Researcher: The target is ferredoxin, with this sequence: MKIIHSVEKCIGCGLCASICPDFWEMEDNDNKAHLKGQKSETEEEKEIIEESCAKEAAESCPVQAIEIL

The starting antibody Fv is: VH: EVQLQESGPGLVKPSQSLSLTCTVTGYSNGPIINWNWLRQLPGNKLEWMGYILAKDVTRYNPSLKRRISITRDTSKNQFFLQLNSVTTEDTATYYCARGIIEGSIIIQYWGQGTSVTVSS VL: DIQMTQTTSSLSASLGDRVTISCRASQDIGKLLNWYQQKPDGTVKLLIYYASTLQSGVPSRFSGSGSGTDYSLTISNLDQDDIATYFCQQTKSIPLTFGGGTKLEIK

Predicted structure:
């Protein structure tokens, strides 16, 4: 399964990094959340074995910037 | 009902640190809570200073980032503001507030405010 | 930083009137805008979030509207309790920024 994160939609609230620090971190340069180790300006992807905290992060995002496929 | 109360010194000397405590009573947990500090400067100028989320994730106003620290003690239902190296420009009424992130960042419940003067 | 402008700093109206308070953002904020009421004693309450959604317990005579850069708060059937200063706030990006406020007086 795959996480899709729209950095473009992100408002920088910090919620996904709070709920799911295993996968997300906040970036000071653009004040947005990113999948760890990634720096795309538009969209990021990560393959995962199990949903873990990513499901809650996706459901909680106020701008629906996170999908799990 | 959630109630917030600011406490701390009303007078601080320039170059010192301002430390305030927010005590939360009537507390009810939600999964998406943020704990805010704000201030009102002369001329009705409201300024968001920052907030803290679970697992100590903080978001700060960039204008204060080098001087501000927000922390919390969940065992006492308290959170704290520290503003270092204050000047007379930091004279304001300071508010703590509880918000939620649900469709937007929403600052729902505010404390009564506490006046802080920075003066020699 | 997104700047929020409330060009009217003071407004005077009569009991029972309808007033509209305007707020303009320096860029499109996608309805990520809140309205707050500050009473003369300094207490602050959330009225509206996401441009038009009423906070629980707020009378329905308060309403919000707008999109893009232009937003407004409408207060119908003005009541003595509505003497306050009203602030808009954008939540599109950090730092979260407020308008300069509009003080409402009842004559």
């Amino acid at each position: 399964m795959k996480i899709i994160h729209s950095v473009e939609k992100c408002i920088g609230c910090g919620l996904c990094a709070s709920i799911c620090p295993d996968f997300w971190e906040m970036e000071d340069n653009d004040n947005k959340a990113h999948l760890k180790g990634q720096k795309s300006e538009t969209e990021e992807e990560k393959e995962i074995i199990e949903e873990s905290c990513a499901k809650e992060a996706a459901e909680s995002c106020p701008v629906q910037a996170i999908e799990i496929l | 009902e959630v109630q917030l109360q600011e406490s701390g010194p009303g007078l601080v000397k320039p170059s010192q640190s301002l430390s305030l405590t927010c005590t939360v009573t009537g507390y009810s947990n939600g999964p998406i809570i943020n704990w805010n500090w704000l201030r009102q400067l002369p001329g009705n100028k409201l300024e968001w200073m920052g907030y803290i989320l679970a697992k100590d994730v903080t978001r700060y106003n960039p204008s204060l980032k080098r001087r501000i620290s927000i922390t919390r003690d969940t065992s006492k239902n308290q959170f704290f503001l520290q503003l270092n190296s204050v000047t007379t420009e930091d004279t304001a009424t300071y508010y703590c507030a509880r918000g939620i992130i649900e469709g937007s960042i929403i600052i729902q419940y505010w404390g009564q405010g506490t006046s802080v003067t920075v003066s020699s | 930083d997104i700047q929020m402008t409330q060009t009217t700093s003071s407004l005077s109206a009569s009991l029972g009137d309808r007033v509209t308070i305007s707020c303009r953002a320096s860029q499109d904020i996608g309805k990520l805008l809140n309205w707050y009421q500050q009473k003369p004693d300094g207490t602050v309450k959330l009225l509206i979030y996401y441009a038009s959604t009423l906070q629980s317990g707020v009378p329905s005579r308060f309403s919000g509207s707008g999109s893009g850069t232009d937003y407004s708060l409408t207060i119908s059937n003005l009541d003595q309790d509505d003497i306050a200063t009203y602030f808009c706030q954008q939540t599109k990006s950090i730092p979260l920024t407020f308008g300069g406020g509009t003080k409402l007086e009842i004559k």

Modeller: All structures and effects on binding here come from computation, not experiment.

Researcher: Number each chain sequentially, with H: for heavy, L: for light and target residues unprefixed. How does H:p.Ile105Glu stack up against the starting design?

Modeller: Far behind it in predicted binding. H:Ile105, in CDR-H3, rests against the target's Ile11 and Cys13, while the glutamate variant has no reliable pose. Putting a charge against that nonpolar loop surface is probably costly.

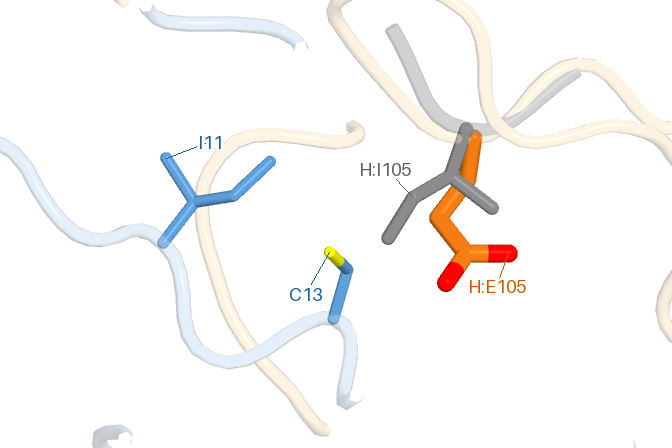
H:p.Ile105Glu laid onto the earlier pose near Ile11 and Cys13, with the old side chain gray, the new one orange and target residues blue. Throughout, dashed lines are the polar contacts of just the one model drawn; the description keeps to bonds found in a majority of the models.

Researcher: Classify the effect of H:p.Leu53Val on binding.

Modeller: Greatly decreased, by prediction. H:Leu53 in CDR-H2 lies against Gly14 and Ser18, and with valine the complex cannot be placed with confidence. Valine is also hydrophobic, but it is shorter and branches nearer the backbone, so it may not reach that surface.

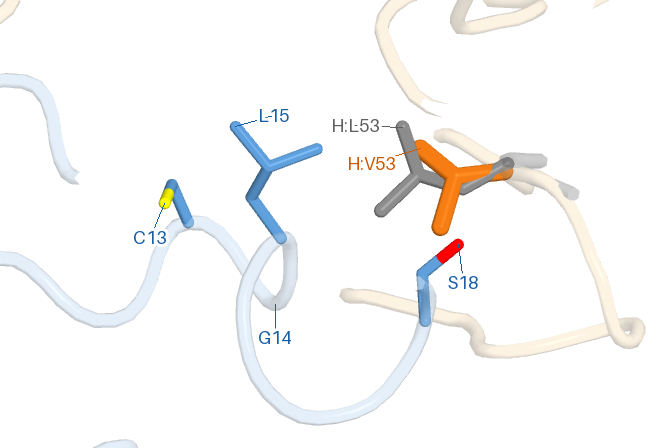
H:p.Leu53Val with target Cys13, Gly14, Leu15 and Ser18.

Researcher: What does H:p.Ile105Val do to affinity?

Modeller: It reduces predicted affinity. Valine only grazes Ile11, loses Cys13, and the pose shifts. H:Tyr51 loses its hydrogen bond to the Cys13 backbone, H:Leu53 trades Gly14 and Ser18 for Cys13 and Leu15, and H:Ile32 gains Pro62. Isoleucine's extra carbon seems to help seat the whole interface.

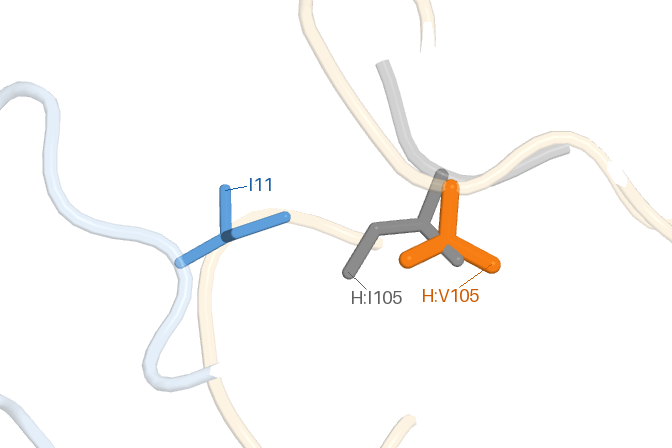
H:p.Ile105Val beside target Ile11, with the old binder laid onto the new pose.

Researcher: What is the net effect of L:p.Lys92Met?

Modeller: Essentially none on computed binding. Lysine and methionine alike just brush Ile11 from CDR-L3, so the charge appears to matter little. The starting design remains the best design so far.

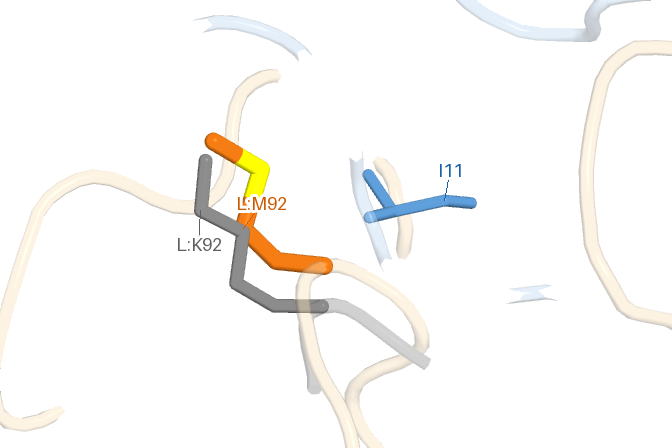
L:p.Lys92Met beside target Ile11.

Researcher: How does a variant combining H:p.Ile32Leu, H:p.Ile101Leu and L:p.Ile94Pro compare?

Modeller: It falls behind in predicted binding, with no dependable pose. Originally, H:Ile32 in CDR-H1 meets Leu15, H:Ile101 in CDR-H3 covers Cys13, Leu15 and Pro62, and L:Ile94 in CDR-L3 skims Gly12 and Asn31. Leucine changes the branching and proline constrains the backbone, but no single substitution can be blamed.

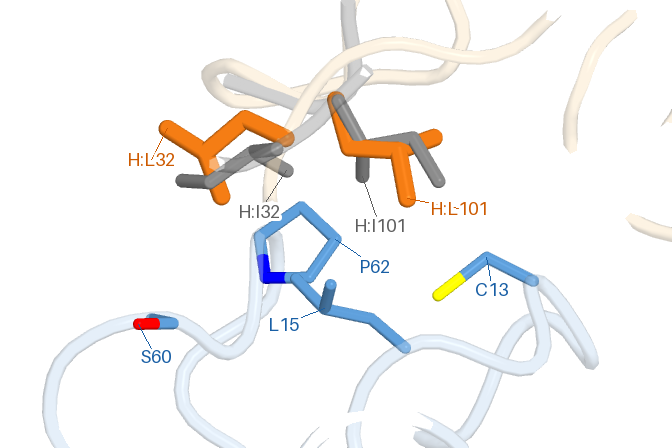
H:p.Ile101Leu and H:p.Ile32Leu with target Cys13, Leu15, Ser60 and Pro62.

Researcher: Is binding increased, decreased or unchanged with L:p.Ser93Gly?

Modeller: Increased, in the prediction, making this the best design so far. Serine and glycine both make only glancing contact with Ile11, so the contacts do not explain the gain. Glycine might let CDR-L3 adopt a more comfortable backbone shape.

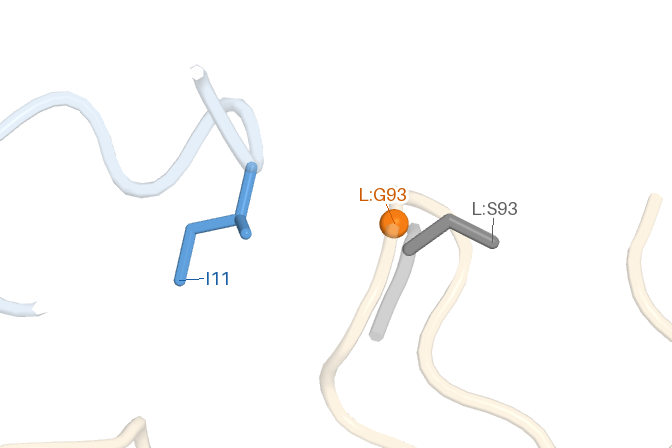
L:p.Ser93Gly beside target Ile11.

Researcher: With that glycine carried forward, what does H:p.Ile101Val do to affinity?

Modeller: It leaves expected affinity about the same and is not adopted. Valine keeps the contacts with Cys13, Leu15 and Pro62. The shortening that is costly at H:105 is tolerated here, presumably because the smaller side chain still reaches its partners.

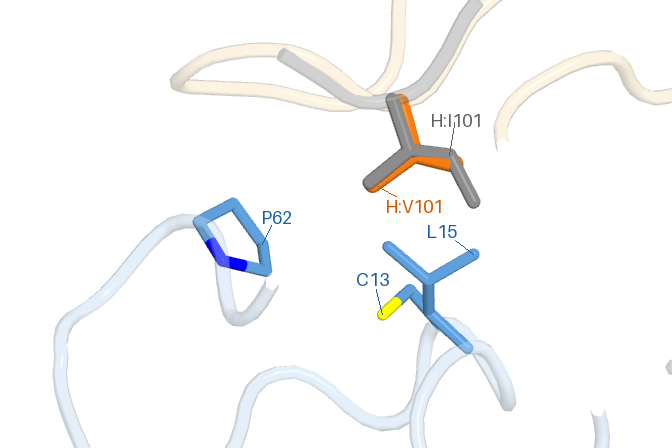
H:p.Ile101Val with target Cys13, Leu15 and Pro62.

Researcher: What is the net effect of H:p.Ala54Ser, H:p.Ile105Pro and L:p.Thr91Tyr together?

Modeller: A large predicted loss in binding, and the pose becomes uncertain. Beforehand, the H:Ala54 backbone in CDR-H2 hydrogen-bonds to Ser18, H:Ile105 sits on Ile11 and Cys13, and L:Thr91 in CDR-L3 lightly touches Ile11. Proline is a plausible suspect, given the other H:105 variants, but the bulky tyrosine or the serine could contribute.

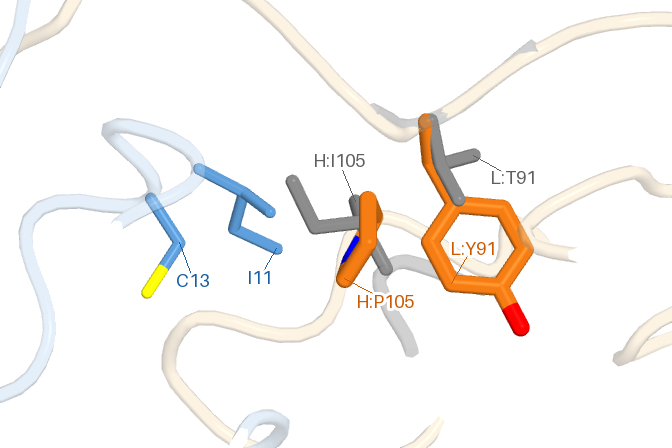
H:p.Ile105Pro and L:p.Thr91Tyr laid onto the earlier pose near target Ile11 and Cys13.

Researcher: How does H:p.Ala54Lys stack up against the best design so far?

Modeller: Roughly level in modelled binding, so alanine stays. The hydrogen bond to Ser18 survives, as it comes from the binder's backbone. The long, charged side chain finds no partner of its own.

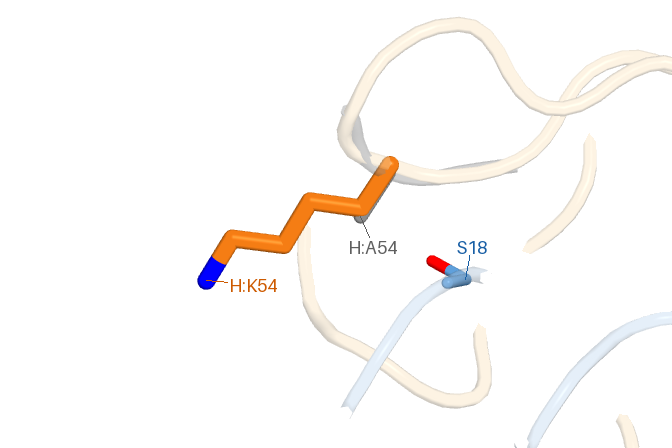
H:p.Ala54Lys beside target Ser18.

Researcher: Classify the effect of H:p.Arg59Thr.

Modeller: Predicted binding is sharply decreased. H:Arg59 in CDR-H2 hydrogen-bonds to the backbones of Gly12 and Asn31 and leans on Cys13 and Met26. Threonine retains only the Gly12 bond, and L:Ile94 also loses Asn31. New hydrogen bonds from framework H:Lys65 to Asn31 and the Asp28 backbone do not compensate. Arginine's length and its ability to donate several hydrogen bonds probably let it span this site.

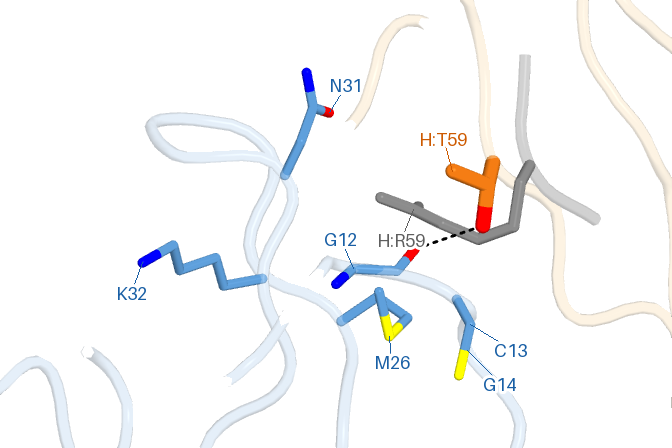
H:p.Arg59Thr with target Gly12, Cys13, Met26 and Asn31.

Researcher: What happens to affinity with H:p.Val57Leu?

Modeller: Predicted affinity rises, and this becomes the best design so far. Valine at this CDR-H2 position reaches only Ser18, whereas leucine also covers Gly14 and Ala17. Those small residues around the start of a helix likely leave room for a longer hydrophobic side chain.

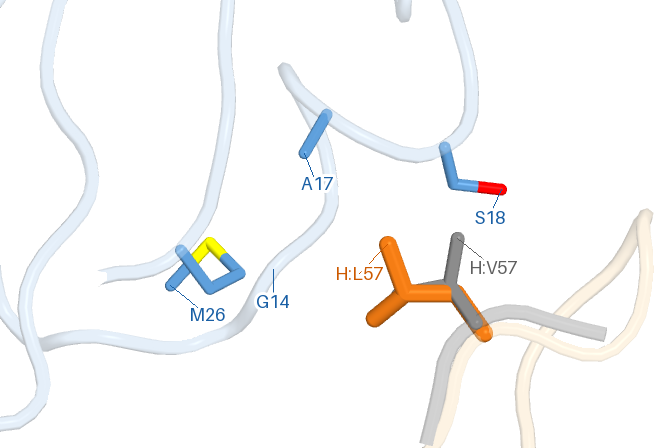
H:p.Val57Leu with target Gly14, Ala17, Ser18 and Met26.

Researcher: What is the net effect of adding L:p.Ile94Leu to that design?

Modeller: A large loss in computed binding. L:Ile94 now sits against Gly12 and Asn31, and leucine holds only Gly12. The H:Ala54 bond to Ser18 also goes, although H:Leu53 gains Ser18 and H:Leu57 gains Met26. Since the two residues are isomers, shape is the likely cause.

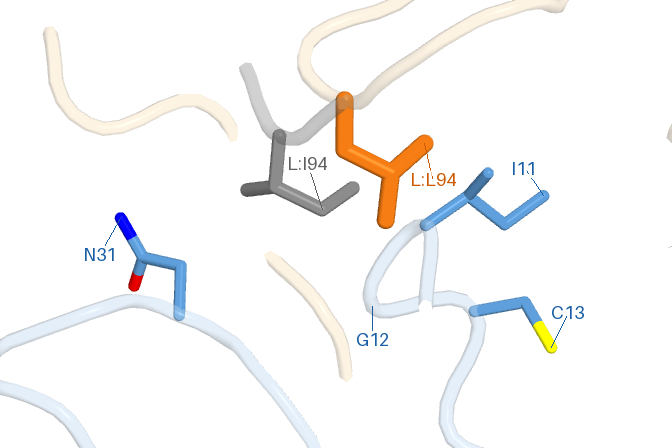
L:p.Ile94Leu with target Ile11, Gly12, Cys13 and Asn31.

Researcher: Where does L:p.Leu32Phe stand against the best design so far?

Modeller: About level in predicted binding, so it is not kept. This CDR-L1 leucine grazes Ile11 and Val63. Phenylalanine settles more firmly on Val63 but leaves Ile11, while H:Leu53 picks up Ser18. The ring fits without an evident benefit.

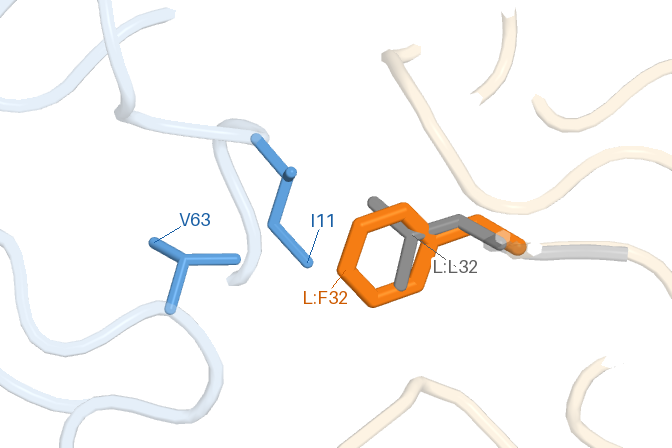
L:p.Leu32Phe with target Ile11 and Val63.

Researcher: Classify the combined effect of H:p.Ile32Arg, H:p.Ile106Glu and L:p.Lys92Gly.

Modeller: Binding is predicted to increase, giving a new best design so far. H:32 gives up Leu15, and the arginine instead lies against Ser60 and hydrogen-bonds to its backbone. H:106 in CDR-H3 has no consistent target contact before or after. L:Lys92 brushes Cys10 and Ile11, the glycine only Ile11. Elsewhere, H:Leu53 gains Ser18, H:Leu57 gains Met26, and H:Ala54 loses its Ser18 bond. The arginine's bond is an appealing explanation, but no variant isolates it.

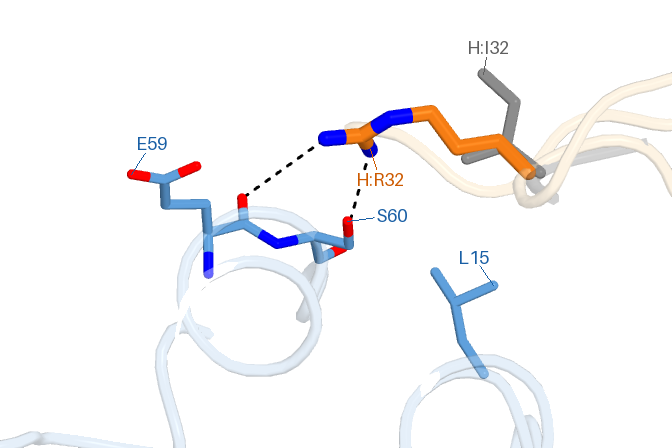
H:p.Ile32Arg with target Leu15, Glu59 and Ser60.

Researcher: With those carried forward, what does H:p.Arg59Asp do to affinity?

Modeller: It greatly reduces expected affinity. Aspartate loses arginine's hydrogen bonds and Met26 contact, and only skims Gly12 and Cys13. H:Arg32 moves from Ser60 to Leu15 and Ile19, H:Leu53 loses Gly14, and the H:Pro31 backbone gains a bond to Ser18. Like threonine, aspartate is probably too short, and it cannot donate hydrogen bonds to backbone carbonyls.

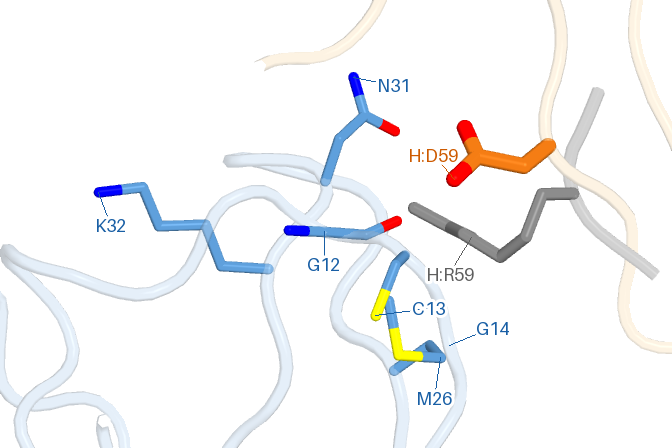
H:p.Arg59Asp with target Gly12, Cys13, Met26 and Asn31.

Researcher: Which design is best overall?

Modeller: The one carrying H:p.Ile32Arg, H:p.Val57Leu, H:p.Ile106Glu, L:p.Lys92Gly and L:p.Ser93Gly. Its predicted binding is far better than the start's, with a confidently modelled interface.

Its sequence is: VH: EVQLQESGPGLVKPSQSLSLTCTVTGYSNGPRINWNWLRQLPGNKLEWMGYILAKDLTRYNPSLKRRISITRDTSKNQFFLQLNSVTTEDTATYYCARGIIEGSIEIQYWGQGTSVTVSS VL: DIQMTQTTSSLSASLGDRVTISCRASQDIGKLLNWYQQKPDGTVKLLIYYASTLQSGVPSRFSGSGSGTDYSLTISNLDQDDIATYFCQQTGGIPLTFGGGTKLEIK

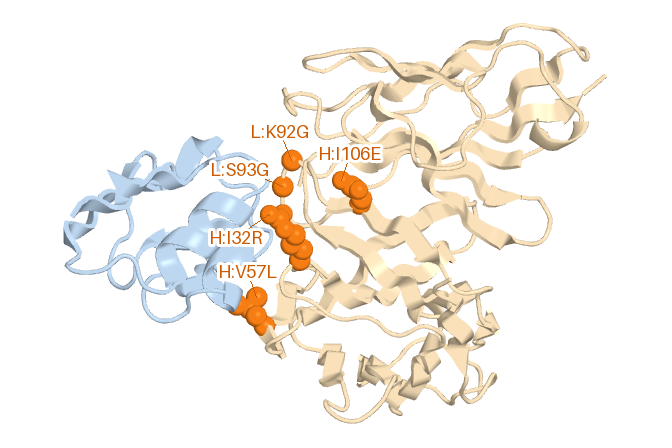
The final complex, with the target pale blue, the binder pale orange and side chains that differ from the start as orange spheres.

Researcher: What does this target want from a binder?

Modeller: The predictions favor closely fitted hydrophobic side chains over the Ile11 to Ser18 stretch: isoleucine at H:105 and L:94, leucine at H:53 and H:57, and isoleucine or valine at H:101. They also favor hydrogen bonds to the target's backbone, above all from H:Arg59 to Gly12 and Asn31. The best design also has H:Tyr51 bonded to Cys13, H:Arg32 bonded to Ser60 and a salt bridge from H:Lys65 to Asp28, though their separate contributions are untested.

Glycine is favored at L:93, while H:54, L:32 and L:92 tolerate some change. The predictions argue against negative charge at H:105, shorter side chains at H:53, H:59 or H:105, and treating leucine and isoleucine as interchangeable at L:94.